A site made mostly of charged side chains and loops gives a binder little hydrophobic surface to hold, and every polar contact has to compete with water. That was the problem on this face of the secondary thiamine-phosphate synthase enzyme, where a leucine and a proline lay among lysines, an arginine and acidic residues.

The target sequence: MFSQLTIKTNKKIDFVDLTAEIKKKISDSKIKSGLIQINIPHTTAAVTINENADPDVKEDIKKEINKLIPFQDDYQHLEGNSAAHIKSSLFGNDQSIIFEDGKLKLGTWQGIYFCEFDGPRKRLVNLKIIKA

The starting minibinder, 94 residues long: SRAFRERLRELRRPLREAVRRLINKYQPGFPEVDGAESVYNRIANAIARRRAEGASREEVKRAAREQFEQDYPELAEGLDVDKFVDEVIELAEQ

Folding the sequences together gives this model.
């Protein structure tokens, strides 16, 4: 079962919590057990699973990744957004998550973040629910 | 190609400056947005790429309309995109 989320990111670097939207997609599917594949069809955005209970965690991640991969450097890419491309590759463009009894098998503190590296803009998220 | 890269390099900077100026004129609250420069950069690169490919003005306008609808629908709501593209190109060529 394929579906797509459309999200709006609001700043240059923006981590958007998708956890509730993905839970809703699983609930609406009526499928109780399987995998959900999350795919980010963008070269300047990513998806990651990390703590969403304390917002300081994502702020620390953003701060440190921007320090490691600065927006300005001696990049060759003519469009001027090389840092976003690099961060996208480092974080990755997909995640696969098990669900059982209609519930994502996430740890207590885990959430699902859409990671914007070249915002603000409208973004797509591909979801594939595989009954198993 | 070397020729495409050289033409893109020549077009990109003046188009970005024109985009910044015209968005500031037509959407005066937008320059305060965190990441506004990334938006100007992406709009300018979309126009520059099509022009470096030798696309007609109408093809550039079509590509710009699609870009705004896909990526920046709220920015486009107060904007005549076809007129905007004409003005960007005209200003960048001064």
């Amino acid at each position: 079962m394929f579906s797509q989320l459309t999200i709006k990111t609001n700043k240059k670097i923006d981590f958007v919590d998708l956890t509730a939207e993905i839970k809703k997609k699983i609930s609406d599917s009526k499928i109780k057990s399987g995998l959900i594949q999350i795919n980010i069809p963008h070269t300047t955005a990513a998806v990651t699973i990390n703590e969403n209970a304390d917002p300081d965690v994502k702020e620390d991640i953003k701060k440190e990744i921007n320090k490691l991969i600065p927006f300005q450097d001696d990049y060759q890419h003519l469009e001027g957004n090389s840092a976003a491309h690099i961060k996208s590759s480092l974080f990755g463009n997909d995640q696969s998550i098990i669900f059982e009894d209609g519930k994502l098998k996430l740890g207590t503190w885990q959430g699902i973040y859409f990671c914007e590296f070249d915002g603000p803009r409208k973004r797509l998220v591909n979801l594939k629910i595989i009954k198993a | 190609s070397r020729a495409f890269r050289e033409r893109l390099r020549e077009l990109r900077r003046p188009l970005r400056e024109a985009v910044r100026r015209l968005i500031n004129k037509y959407q005066p609250g937008f320059p305060e947005v965190d990441g506004a420069e990334s938006v100007y950069n992406r709009i300018a690169n979309a126009i520059a790429r099509r022009r470096a490919e030798g696309a007609s003005r109408e093809e550039v306008k079509r590509a710009a309309r699609e870009q705004f609808e896909q990526d920046y629908p709220e920015l486009a709501e107060g904007l005549d995109v076809d007129k905007f593209v004409d003005e960007v190109i005209e200003l960048a060529e001064q």

All structures here were computed, and the effect of each substitution was judged from the predicted interface, with nothing measured.

In the starting model, binder helix 1 rested on target Leu78, and the following loop ran past target Lys11, Lys12 and Pro120. Helix 2 faced target Glu79 and the stretch from Asp118 to Arg121, while helix 3 met target Arg121 and Lys122. Each mutant was built from and compared with the baseline, meaning the best design up to that point. All substitutions were in the binder.

The first mutant, p.Gln70Arg, replaced a helix 3 glutamine that only grazed target Lys122. It was disfavored by the calculation, and the binder could not be placed reliably. Repulsion between the new positive charge and that lysine was a plausible cause.

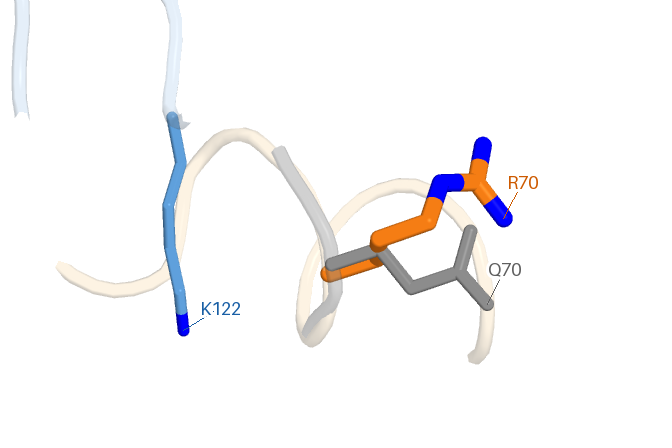
Binder p.Gln70Arg beside target Lys122, with the old side chain gray, the new one orange and target residues blue. These views use one predicted model apiece and draw its polar contacts as dashes; the description keeps to bonds found in a majority of the models.

In the binder loop, p.Asp34Asn changed a residue that lay against target Lys11 and shared a main-chain hydrogen bond with target Lys12. The predicted loss was large, and no dependable complex emerged. Asparagine has nearly the shape of aspartate and the same backbone, so the negative charge probably mattered beside these lysines.

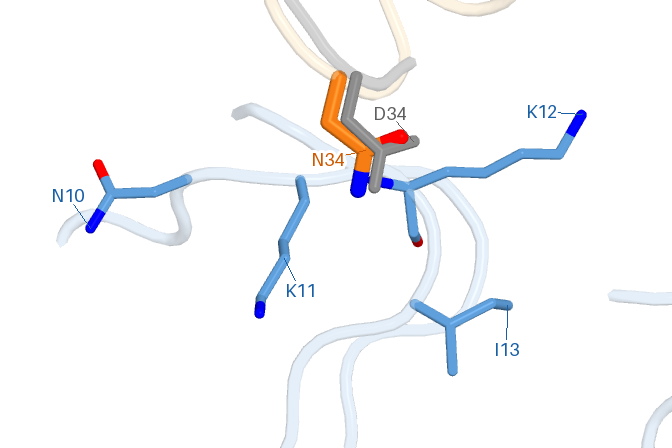
Binder p.Asp34Asn, laid onto the baseline pose, with target Asn10, Lys11, Lys12 and Ile13.

The same exchange in helix 3, p.Asp71Asn, altered an aspartate that packed and formed a salt bridge with target Arg121, while its backbone bonded to that of target Lys122. Predicted binding was essentially unchanged. Asn71 lost the salt bridge and the backbone bond but still lay against Arg121 and hydrogen-bonded to it. A neutral polar partner apparently sufficed here, unlike at position 34.

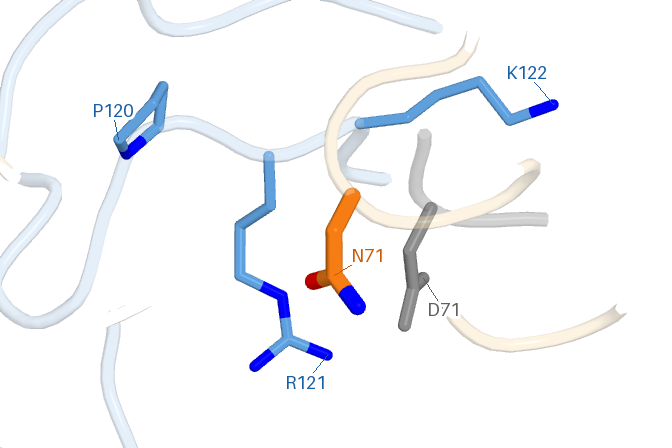
Binder p.Asp71Asn with target Pro120, Arg121 and Lys122.

Next, p.Arg5Glu was combined with p.Asp34Phe. Binder Arg5 had touched target Leu78, and Asp34 had held target Lys11 and Lys12. This mutant was expected to be a much weaker binder, and its position on the target was uncertain. Removing the charge at 34 again fitted the result, although the charge reversal at 5 could have contributed.

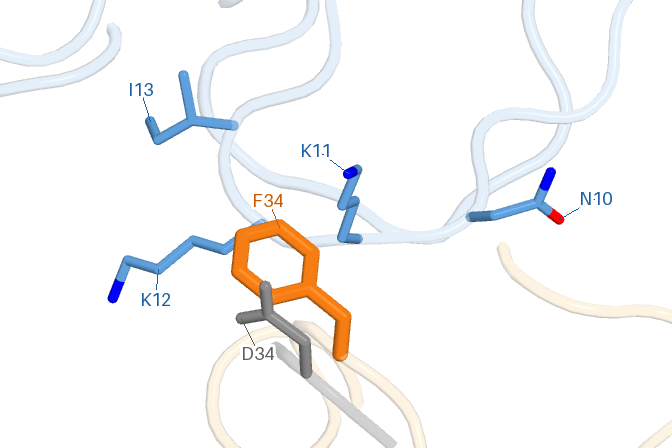
Binder p.Asp34Phe, superimposed on the baseline pose, near target Asn10 through Ile13.

The substitution p.Gly35Glu added a side chain to a loop glycine that made faint contact with target Lys12, Gly119 and Pro120. It was computed to be strongly unfavorable, leaving no trustworthy arrangement to inspect. The loop may have needed glycine's small size or backbone freedom to fit between these parts of the target.

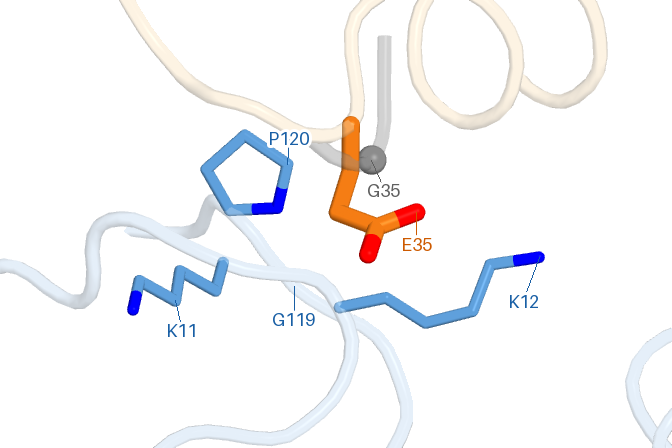
Binder p.Gly35Glu among target Lys11, Lys12, Gly119 and Pro120.

Two neighbors changed in p.Glu69Arg with p.Gln70Glu. The backbone of Glu69 had hydrogen-bonded to target Lys122, which Gln70 only brushed. The pair gave a predicted loss and no well-defined complex. An arginine near Lys122 was again a suspect, but neither substitution was tested alone.

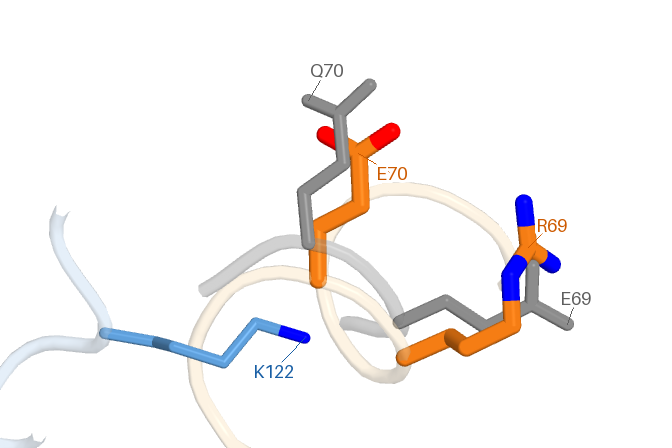
Binder p.Glu69Arg and p.Gln70Glu near target Lys122.

In helix 2, p.Arg42His replaced an arginine that formed a salt bridge with target Asp118, bonded to the backbones of target Asp118 and Pro120, and leaned on the similarly charged target Arg121. The calculation rated it about level with the baseline. His42 kept only the packing against Arg121, which binder Tyr72 now joined, and binder Asn41 lost its hydrogen bond to the target Glu79 backbone. Reduced repulsion and the extra packing may have offset the missing polar bonds.

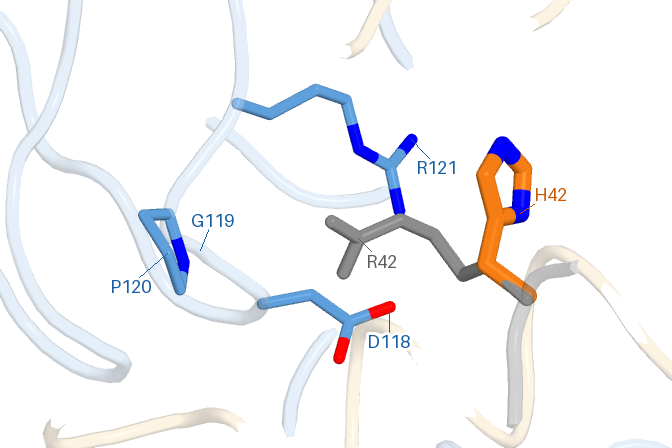
Binder p.Arg42His with target Asp118, Gly119, Pro120 and Arg121.

With p.Leu8Arg, a charged side chain replaced the helix 1 leucine that sat against target Leu78. This was predicted to weaken binding greatly, and the binder had no reliable placement. Arginine is costly to strip of water, which probably made it a poor partner for the target leucine.

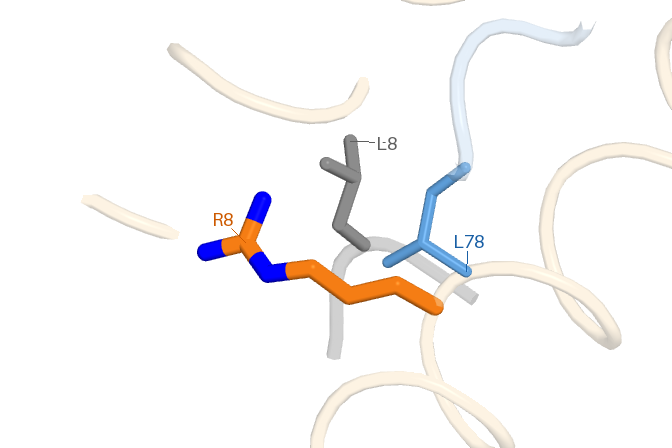
Binder p.Leu8Arg, laid onto the baseline pose, beside target Leu78.

The mutant p.Arg42Pro revisited the arginine that contacted target Asp118, Pro120 and Arg121. The calculation strongly disfavored it and produced no convincing complex. Since histidine had been tolerated, the likelier cause was proline itself, which lacks the backbone amide hydrogen and tends to distort a helix.

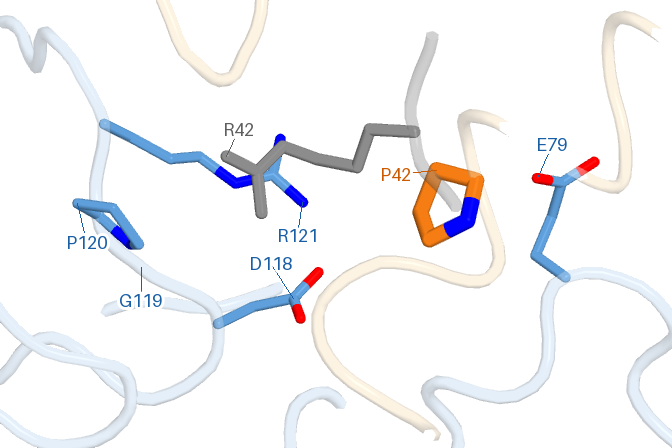
Binder p.Arg42Pro with target Glu79 and Asp118 through Arg121.

Another mutant paired p.Arg42Lys, at that same contact with target Asp118, Pro120 and Arg121, with p.Arg49His, whose original arginine formed a salt bridge with target Glu79. A large predicted loss followed, and the contacts were too uncertain to read. Losing the Glu79 pairing may have mattered, or lysine may have kept the repulsion from Arg121 without arginine's hydrogen bonds. The two effects could not be separated.

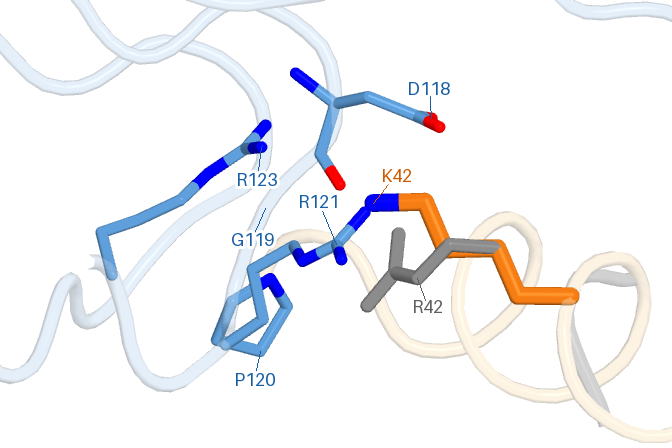
Binder p.Arg42Lys, superimposed on the baseline pose, with target Asp118 through Arg121 and Arg123.

Also in helix 2, p.Asn45Tyr replaced an asparagine that touched target Glu79 and hydrogen-bonded to its backbone. It was predicted to strengthen binding and became the baseline. Tyr45 gave up that bond but lay against both Leu78 and Glu79 of the target. Binder Arg5 gained a hydrogen bond to the target Gln76 backbone, while binder Asn41 lost its bond to Glu79. Covering more of the leucine with a ring was probably worth more than the lost polar contacts.

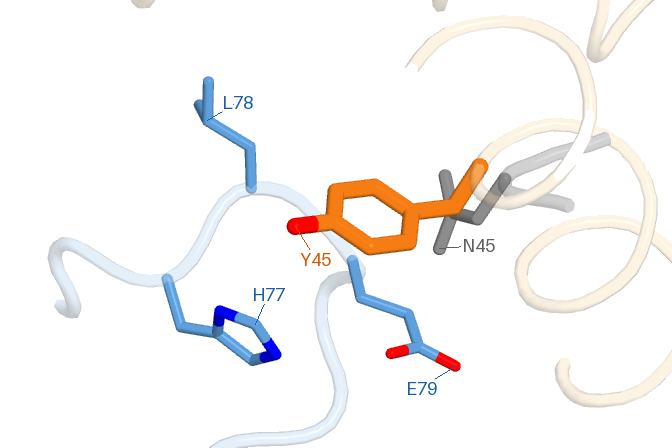
Binder p.Asn45Tyr with target His77, Leu78 and Glu79.

On that background came p.Tyr45His with p.Glu69Gln, changing the ring over target Leu78 and Glu79 and the residue whose backbone bonded to target Lys122. The combination was computed to be unfavorable. Both new residues kept those contacts, but binder Arg12 stopped packing against Leu78 and gained a bond to the Glu79 backbone. The smaller, more polar ring may have covered the leucine less well, though the charge lost at 69 could also have counted.

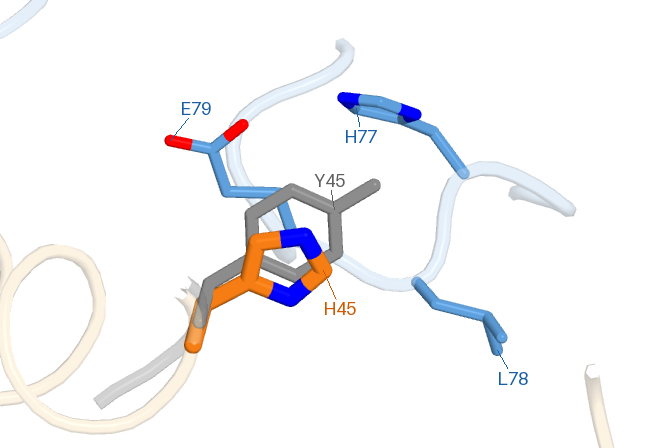
Binder p.Tyr45His beside target His77, Leu78 and Glu79.

The pair p.Val39Ile and p.Asn41Glu changed a valine resting on target Pro120 and an asparagine now only skimming target Glu79. The result was expected to be a weaker binder. Both positions kept similar contacts, while binder Asp71 no longer packed against target Arg121. Extra bulk at Pro120 or an acid near Glu79 might have been responsible, but the contacts did not settle it.

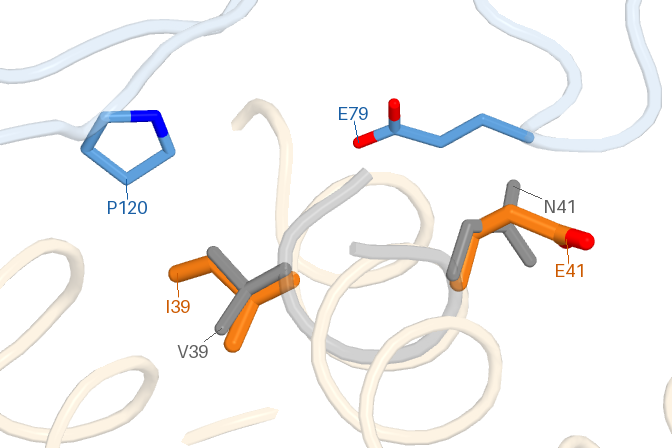
Binder p.Val39Ile and p.Asn41Glu with target Glu79 and Pro120.

Back in helix 1, p.Leu8Tyr put an aromatic ring where leucine had met target Leu78. The calculation disfavored it. Tyr8 touched Leu78 and hydrogen-bonded to its backbone, but binder Arg12 lost both of those interactions, and binder Pro73 came off target Lys122. The larger side chain seemed to make its contacts at a neighbor's expense.

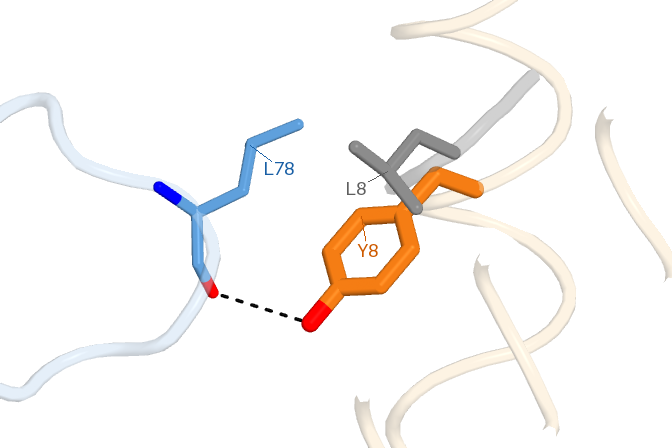
Binder p.Leu8Tyr beside target Leu78.

Then p.Leu8Arg recurred, altering the same contact with target Leu78, now with binder Tyr45 present. The predicted loss was again large, with no credible binding geometry. Taken with the tyrosine result, this suggested that position 8 needed a nonpolar side chain of moderate size.

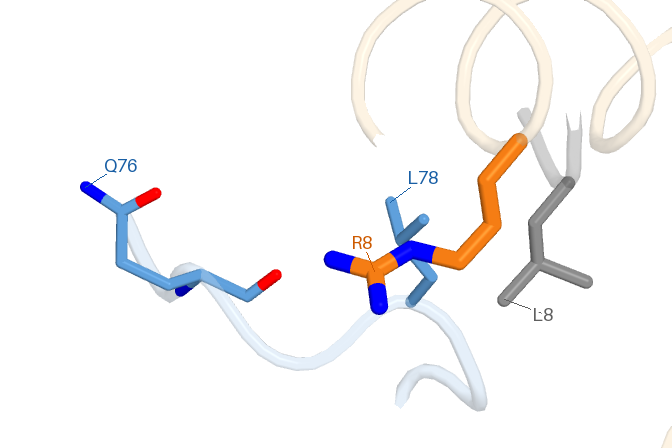
Binder p.Leu8Arg, laid onto the baseline pose, with target Gln76 and Leu78.

In helix 4, p.Glu74Trp replaced a glutamate that lay against target Lys8 and formed a salt bridge with it. This mutant was favored by the calculation, so Trp74 joined Tyr45 in the baseline. The tryptophan spread across target Lys8, Pro120, Arg121 and Lys122, and binder Arg42 gained a salt bridge to target Glu79. Lysine and arginine have long hydrocarbon stems, which together with the proline likely offered the ring enough nonpolar surface to outweigh the lost ion pair.

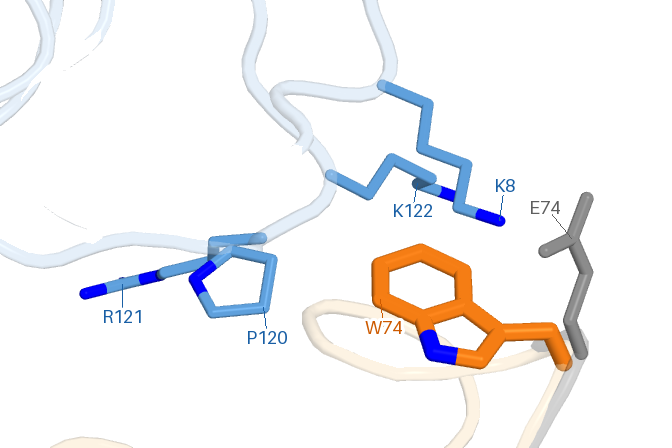
Binder p.Glu74Trp with target Lys8, Pro120, Arg121 and Lys122.

With both aromatics in place, p.Gly35Glu was tried again at the glycine that lightly touched target Lys12, Gly119 and Pro120. It was predicted to weaken binding, though by less than before. Glu35 lay against target Lys11 and bonded to the Lys12 backbone, while binder Asp34 lost its hold on both lysines and binder Val33 left Pro120. The new side chain appeared to displace the loop, consistent with a need for glycine here.

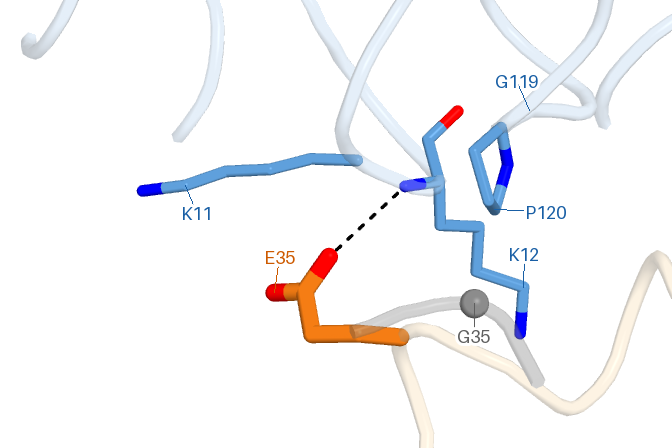
Binder p.Gly35Glu near target Lys11, Lys12, Gly119 and Pro120.

The mutant combining p.Pro31Glu and p.Gln70Glu changed a loop proline with no persistent target contact and the glutamine at the edge of target Lys122. It gave a predicted gain, and both substitutions were kept. Glu31 still had no regular partner and Glu70 only grazed Lys122, so direct contacts did not explain the result. Longer-range attraction to this lysine-rich surface was possible, but neither substitution could be credited alone.

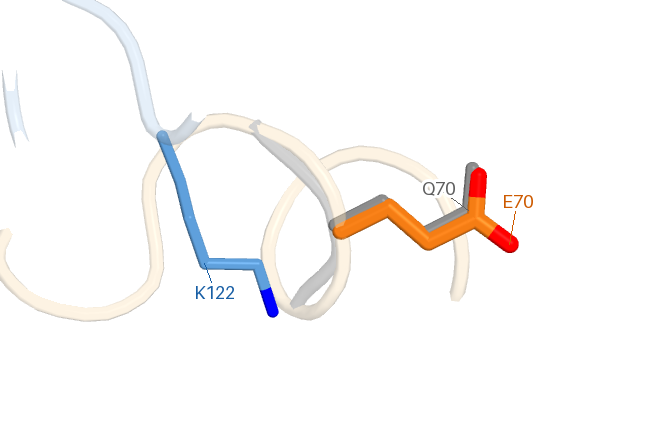
Binder p.Gln70Glu beside target Lys122.

The best design overall carried p.Pro31Glu, p.Asn45Tyr, p.Gln70Glu and p.Glu74Trp. Its interface was modelled with confidence, and it was expected to be a much stronger binder than the starting design.

Its sequence: SRAFRERLRELRRPLREAVRRLINKYQPGFEEVDGAESVYNRIAYAIARRRAEGASREEVKRAAREQFEEDYPWLAEGLDVDKFVDEVIELAEQ

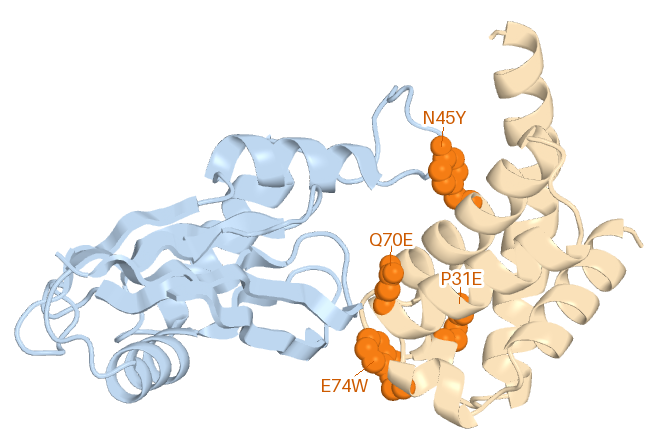
The final complex, with the target pale blue, the binder pale orange and the side chains that differ from the start as orange spheres.

For this target, the predictions favored covering the scarce nonpolar surface. Around target Leu78, that meant leucine at binder position 8 and tyrosine at 45, with binder Arg5, Arg9 and Arg12 alongside. Around target Pro120 and the nearby basic side chains, it meant tryptophan at 74, accompanied by binder Val33 and Val39. Facing target Lys11 and Lys12, the preference was for aspartate at 34 followed by glycine at 35. Glutamates at 31 and 70 were favored as a pair, whereas 71 tolerated asparagine and 42 tolerated histidine, so not every salt bridge needed preserving.

The predictions argued against arginine or tyrosine at 8, removing the charge at 34, glutamate at 35, proline at 42 within helix 2, and arginine at 70 beside target Lys122. They also disfavored mutants whose new hydrogen bonds displaced a neighbor's existing contacts.